# Tuning a minibinder against a GNAT acetyltransferase

The target is a GNAT superfamily N-acetyltransferase from Micromonosporaceae.

Target sequence: MNGSSTPRPRRATLDDVRSVVYLLELMHDENATARDTGPEDAALLAEILAQTGRELLVIEDPDGRVAGTVDVVITRNLSRNRSPWAIVENLVVRPEERGRGYGRALMEEAARIATAAGCYKIQLVSNNARREAHGLYRSLGFNADVSGFRRYLSPVRHY

Starting binder: SDEKLRDAIKKLERILKEGGDPEMIVAVAEVLAKQVKKVEDKENVKEFANRLIRIMESVAKEHPDLKKSAEEIIAFLREVKKEKLAQ

Co-folded model of the target and the binder:
Amino acid sequence: MNGSSTPRPRRATLDDVRSVVYLLELMHDENATARDTGPEDAALLAEILAQTGRELLVIEDPDGRVAGTVDVVITRNLSRNRSPWAIVENLVVRPEERGRGYGRALMEEAARIATAAGCYKIQLVSNNARREAHGLYRSLGFNADVSGFRRYLSPVRHY
Amino acid sequence: SDEKLRDAIKKLERILKEGGDPEMIVAVAEVLAKQVKKVEDKENVKEFANRLIRIMESVAKEHPDLKKSAEEIIAFLREVKKEKLAQ
Repeated sequence: MNGSSTPRPRRATLDDVRSVVYLLELMHDENATARDTGPEDAALLAEILAQTGRELLVIEDPDGRVAGTVDVVITRNLSRNRSPWAIVENLVVRPEERGRGYGRALMEEAARIATAAGCYKIQLVSNNARREAHGLYRSLGFNADVSGFRRYLSPVRHY
Repeated sequence: SDEKLRDAIKKLERILKEGGDPEMIVAVAEVLAKQVKKVEDKENVKEFANRLIRIMESVAKEHPDLKKSAEEIIAFLREVKKEKLAQ
């Protein structure tokens, strides 16, 4: 197997429901195991895939397994000469696949999509404890020169 | 976009052909059917609705326990066609 090149991310499809759910659970619990997904998961993914301005991306490893995902939301805007902005959420790579450039590739594709849509910025909020991810974001041109404020409105299980 | 919806319908057709879970097929089809209501292009409305109706007809034929659910989606899609193609 040749591990020297990083594949290009693609948009998720309905075939990816189990992999995406698993990756999202790993983001909150590194010991998560893949669970069976059912009709409710598939219906929600179908809704997400149909959302205007929503781009759910996945990246495959050389064996064709889904190794990581990122979610991109492009929001229409009446400001900035009506230029939209992009918000990134849920960047996660399987722990055993880290260090292979997948996170960078996902973020680069998110930025390319946002740029093509005319976005004047792409933004995210990251937990202060995620220092390795912060290094990636800075290397991609993100800066942290503004304050982020977050309020939790209800208890929500993270899986 | 219409292309995202077309791609989703194509995937659902493949899942049906491969013997996928009929409950999942109905659940997804219901979501996609509601998205057809948002389509502006009349030819795309016709195409998307007809493809989803054919999927639901197959489910109703092969899975009696889901026949009622499938027929409800078919009725919804026929009403969407009526409304959108009359505009």

Every structure and binding change here is a computer prediction, not a measurement.

## 1. Arg14Ile and Ala27Gly

The Arg14Ile and Ala27Gly swaps seem to hurt predicted binding. One removes a charge from the binder's first helix, and the other puts a flexible glycine in its second. Neither this mutant nor the starting binder docks convincingly, so contacts cannot explain the drop, and we keep the original.

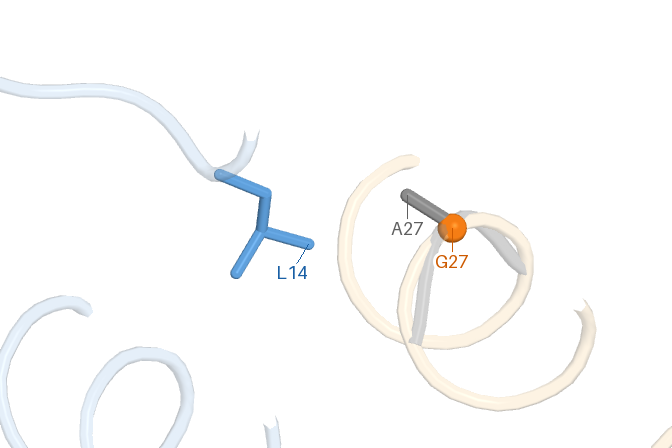
Ala27Gly near target Leu14, with the old binder overlaid on the new pose (old side chain gray, new orange, target residues blue). Dashes in these pictures mark polar contacts in a single prediction; the text counts only contacts that most of the models share.

## 2. Leu5Val and Lys11Ser

The Leu5Val, Lys11Ser mutant is predicted to bind more strongly than the starting design. The binder now settles into a defined position, with Ser11 against target Leu14, while Val5 makes no lasting contact. A small residue may fit beside that leucine more easily than lysine does, though either swap could be responsible. This becomes the best design so far.

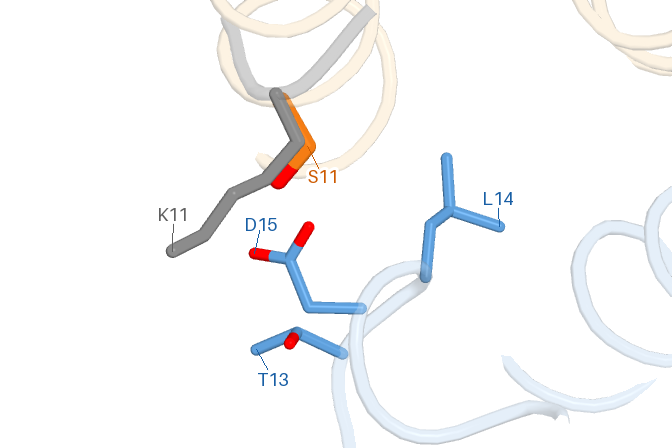
Lys11Ser beside target Thr13, Leu14 and Asp15.

## 3. Glu62Asn

With Glu62Asn, computed affinity holds. Neither side chain engages the target from this spot on the third helix, so the lost charge probably matters little. Elsewhere, binder Lys4 moves against the similarly charged target Arg11, at no apparent net cost. The swap is not kept.

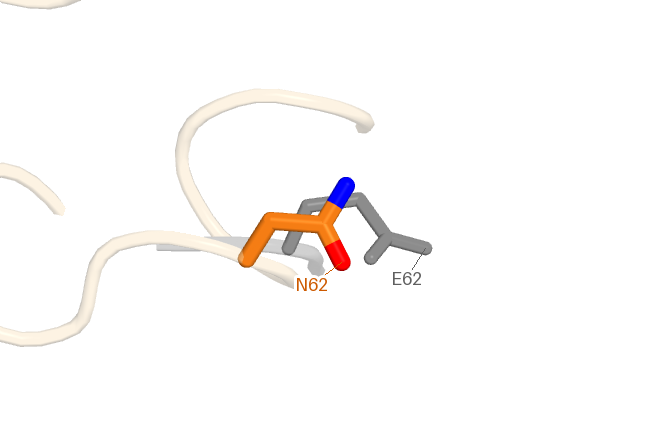
Glu62Asn, with no target residue near enough to draw.

## 4. Glu23Arg

Glu23Arg leaves an about equally good binder in the prediction. Both glutamate and arginine only graze target Pro39 from the second helix. Proline has no charge to respond to the reversal, which may explain the indifference. Glu23 stays.

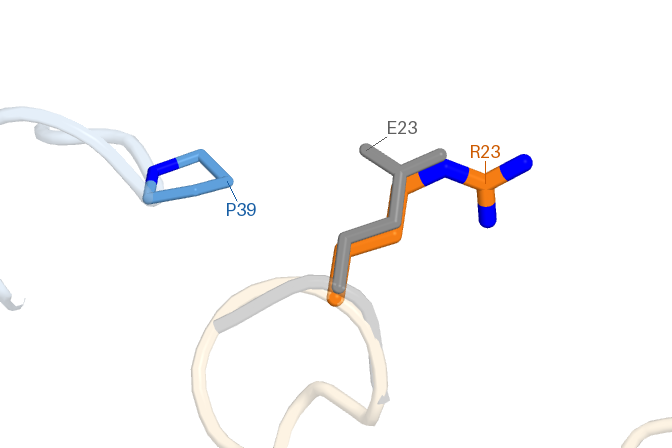
Glu23Arg next to target Pro39.

## 5. Lys4Tyr and Asp21Lys

Lys4Tyr with Asp21Lys may render the binder far less potent, according to the model. Binder Lys4, on the first helix, rests against target Ala50, hydrogen bonds to the backbone of Gln51 and Arg54, and forms a salt bridge with Glu55. Binder Asp21, in a loop, merely brushes target Pro39.

The mutant has no reliable docking position. Tyrosine cannot replace lysine's charge, making that swap the likelier culprit, but both are discarded.

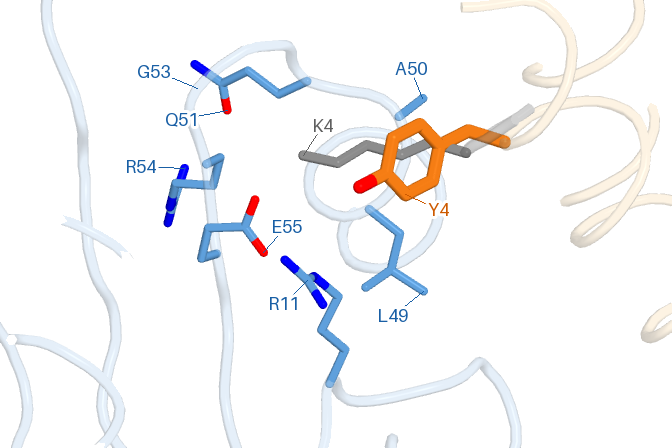
Lys4Tyr among target residues including Ala50, Gln51, Arg54 and Glu55.

## 6. Lys4Asn and Arg14Asn

The predicted outcome of Lys4Asn and Arg14Asn is a loss of binding. Asn4 trades lysine's whole network for a hydrogen bond to the backbone of target Leu49, and Asn14 gives up arginine's salt bridge with target Asp15. Binder Met24 gains contact with target Pro39, apparently too little to offset two lost charge pairs. Neither swap is kept.

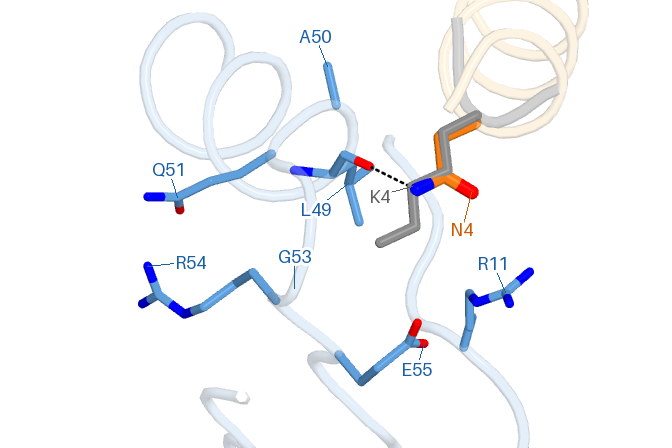
Lys4Asn near target Leu49, Ala50, Gln51, Arg54 and Glu55.

## 7. Ala27Tyr

The Ala27Tyr swap seems to hurt modelled binding badly. Alanine on the second helix lies against target Pro39, whereas with tyrosine the model finds no convincing complex. The likely reason is space: a gap that suits a methyl group may not take an aromatic ring. Ala27 stays.

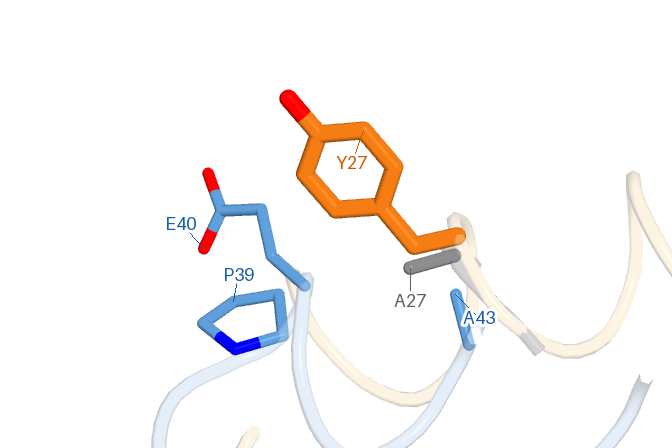
Ala27Tyr beside target Pro39, Glu40 and Ala43.

## 8. Arg14Asn and Gln35Phe

The Arg14Asn, Gln35Phe mutant is a stronger predicted binder than the best design so far. On the second helix, Gln35 touches target Ala50, while Phe35 covers both Ala50 and Glu47. Its ring plausibly buries more of the target's helix, including glutamate's nonpolar stem.

Asn14 again loses the salt bridge to target Asp15, but other contacts appear. Binder Ser1 hydrogen bonds through its backbone to target Thr52, Ser11 bonds to the backbone of target Leu14, and Leu12 leans on that same leucine. The credit cannot be divided, and both swaps carry forward.

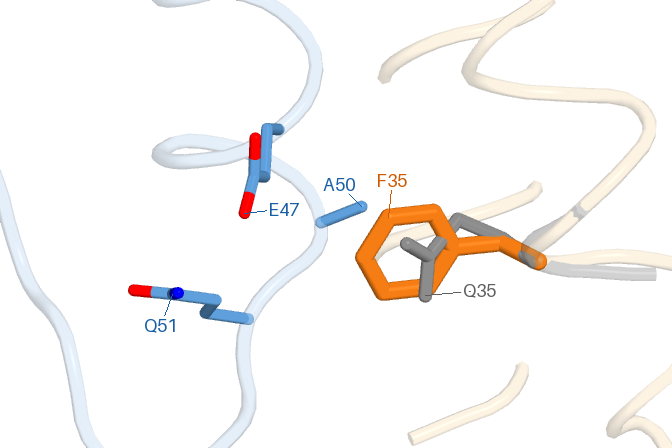
Gln35Phe against target Glu47, Ala50 and Gln51.

## 9. Lys4Tyr and Val5Met

As a result of Lys4Tyr and Val5Met, predicted affinity falls sharply. Tyr4 lies against target Leu49 and Ala50 and hydrogen bonds to the backbone of Ala46, but lysine's bonds to Gln51, Arg54 and Glu55 are gone. Met5 loses valine's faint touch on target Ala50, and binder Ser1 and Ser11 let go of target Thr52 and Leu14. Nonpolar bulk looks like a poor substitute for the lysine, though Met5 may share the blame. Both swaps are dropped.

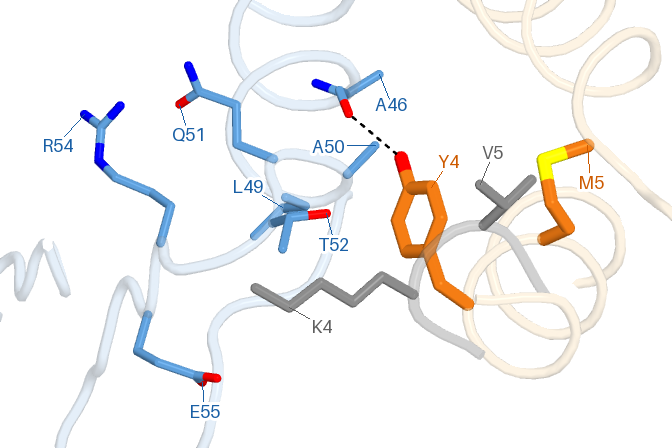
Lys4Tyr and Val5Met near target Ala46, Leu49, Ala50 and Glu55.

## 10. Ser11Lys and Lys81Leu

Ser11Lys and Lys81Leu leave the binder weaker in the prediction. Position 81, on the fourth helix, has no stable target contact either way. The restored Lys11 stretches across target Thr13, Leu14 and Asp15 and forms a salt bridge with the last, but loses serine's hydrogen bond to the Leu14 backbone.

Binder Leu12 also leaves target Leu14, and Met24 leaves target Gly38, although an unfavorable approach of binder Glu18 to target Asp15 disappears. The long lysine may gain its contacts by displacing its neighbors. We keep neither swap.

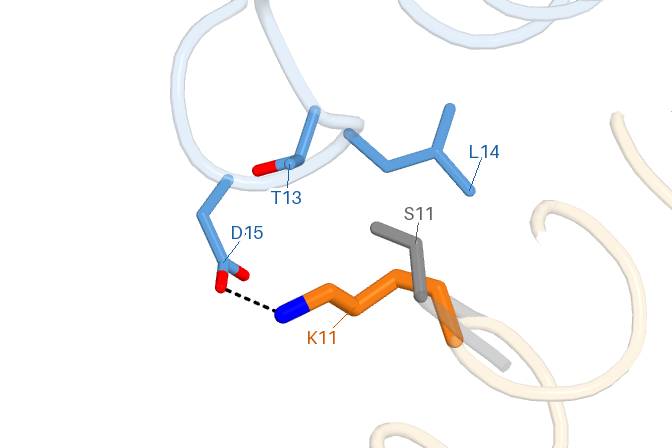
Ser11Lys alongside target Thr13, Leu14 and Asp15.

## 11. Ala8Lys and Ala27Tyr

Ala8Lys with Ala27Tyr is expected to make the binder much less potent. The two alanines skim target Leu14 and rest on target Pro39, respectively, and without them no dependable complex emerges. Tyr27 did similar damage alone, so this says little about Lys8. Both alanines remain.

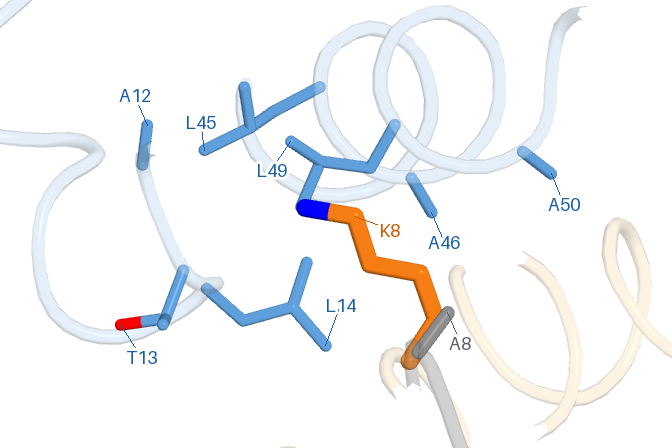
Ala8Lys near target Leu14, Ala46, Leu49 and Ala50, with the mutant overlaid on the earlier design's pose.

## 12. Ala8Ile

The computed outcome of Ala8Ile is a gain in binding. Where alanine hardly reaches target Leu14 from the first helix, isoleucine nestles against Leu14, Leu49 and Ala50. It appears to fill a hydrophobic space that alanine leaves open.

Binder Ser11 loses its hydrogen bond to target Leu14 and Leu12 loses touch with it, while Glu18 moves away from the like charge of target Asp15. This single swap gives the new best design so far.

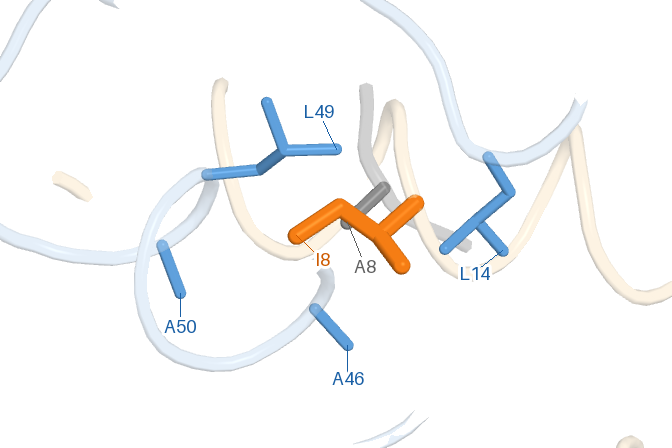
Ala8Ile among target Leu14, Ala46, Leu49 and Ala50.

## 13. Lys4Ser

The Lys4Ser swap seems to hurt predicted binding. Serine hydrogen bonds to target Arg11 but gives up lysine's contacts with Ala50, Gln51, Arg54 and Glu55. A new backbone hydrogen bond from binder Ser1 to target Ala50, and contact between Ile8 and target Ala46, do not make up for it. Made alone, this swap shows that the lysine matters, probably for its reach and charge, so Lys4 stays.

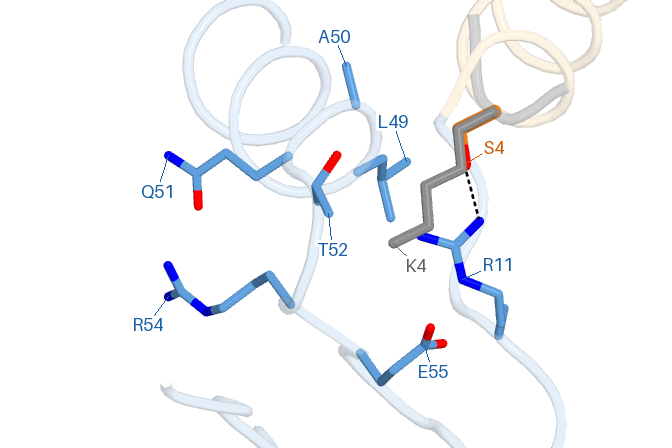
Lys4Ser near target Arg11, Ala50, Gln51, Arg54 and Glu55.

## 14. Lys4Arg and Glu23Arg

The Lys4Arg, Glu23Arg mutant is about level with the best design so far in predicted binding. Arg23 again only grazes target Pro39. Arg4 preserves all of lysine's contacts, including the salt bridge to target Glu55, which suggests that either long, positive side chain will serve. It also lies against target Arg11, where repulsion may cancel any benefit of the added contact. Neither swap is adopted.

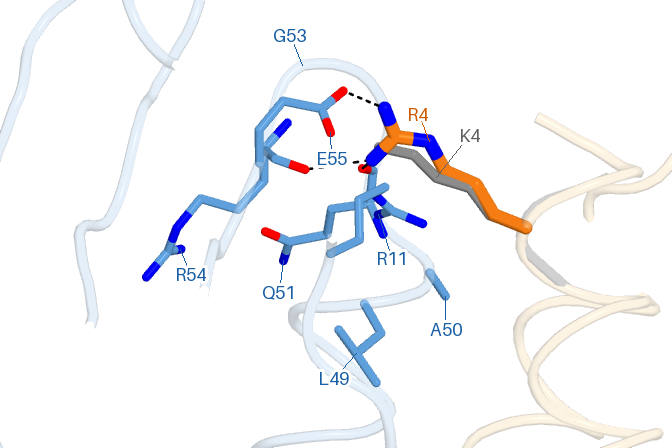
Lys4Arg among target Arg11, Ala50, Gln51, Arg54 and Glu55.

## 15. Asn14Arg and Leu16His

With Asn14Arg and Leu16His, predicted affinity increases. Returning arginine to the first helix restores the salt bridge with target Asp15 that asparagine cannot make, and binder Leu12 regains contact with target Leu14. Position 16 has no lasting target contact as leucine or histidine. The salt bridge is the natural explanation, though an indirect effect of His16 is possible. Both swaps are kept.

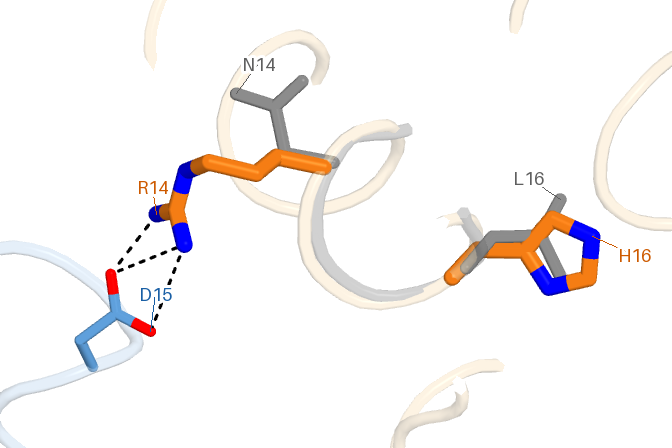
Asn14Arg and Leu16His, with target Asp15.

## What this target wants

Mutant 15 is the best design overall, with a confidently modelled interface and far stronger predicted binding than the start. It carries Leu5Val, Ala8Ile, Lys11Ser, Leu16His and Gln35Phe, with position 14 back to its original arginine.

Final binder: SDEKVRDIIKSLERIHKEGGDPEMIVAVAEVLAKFVKKVEDKENVKEFANRLIRIMESVAKEHPDLKKSAEEIIAFLREVKKEKLAQ

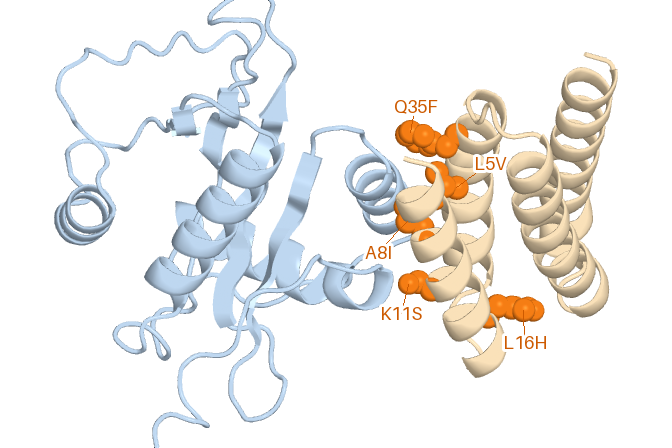
The final complex, with the target pale blue, the binder pale orange and side chains that differ from the start shown as orange spheres.

The predictions favor a largely hydrophobic face built from the binder's first two helices. Binder Ile8, Ser11, Leu12, Ile15 and Val28 surround target Leu14, with isoleucine at 8 also reaching Leu49 and Ala50. Along the second helix, Met24, Ala27, Val28, Val31 and Phe35 cover the target helix from Pro39 to Ala50. Positions 11 and 27 appear to suit small side chains and position 35 an aromatic ring, although the swaps at 11 and 35 never came alone.

They also favor two positive charges: lysine or arginine at binder position 4, for target Glu55 and the nearby backbone, and probably arginine at 14, for target Asp15. The swaps at 23 and 62 make little difference. The models argue against an uncharged residue at 4, tyrosine at 27 and, more tentatively, lysine at 11, even where the newcomer makes contacts of its own.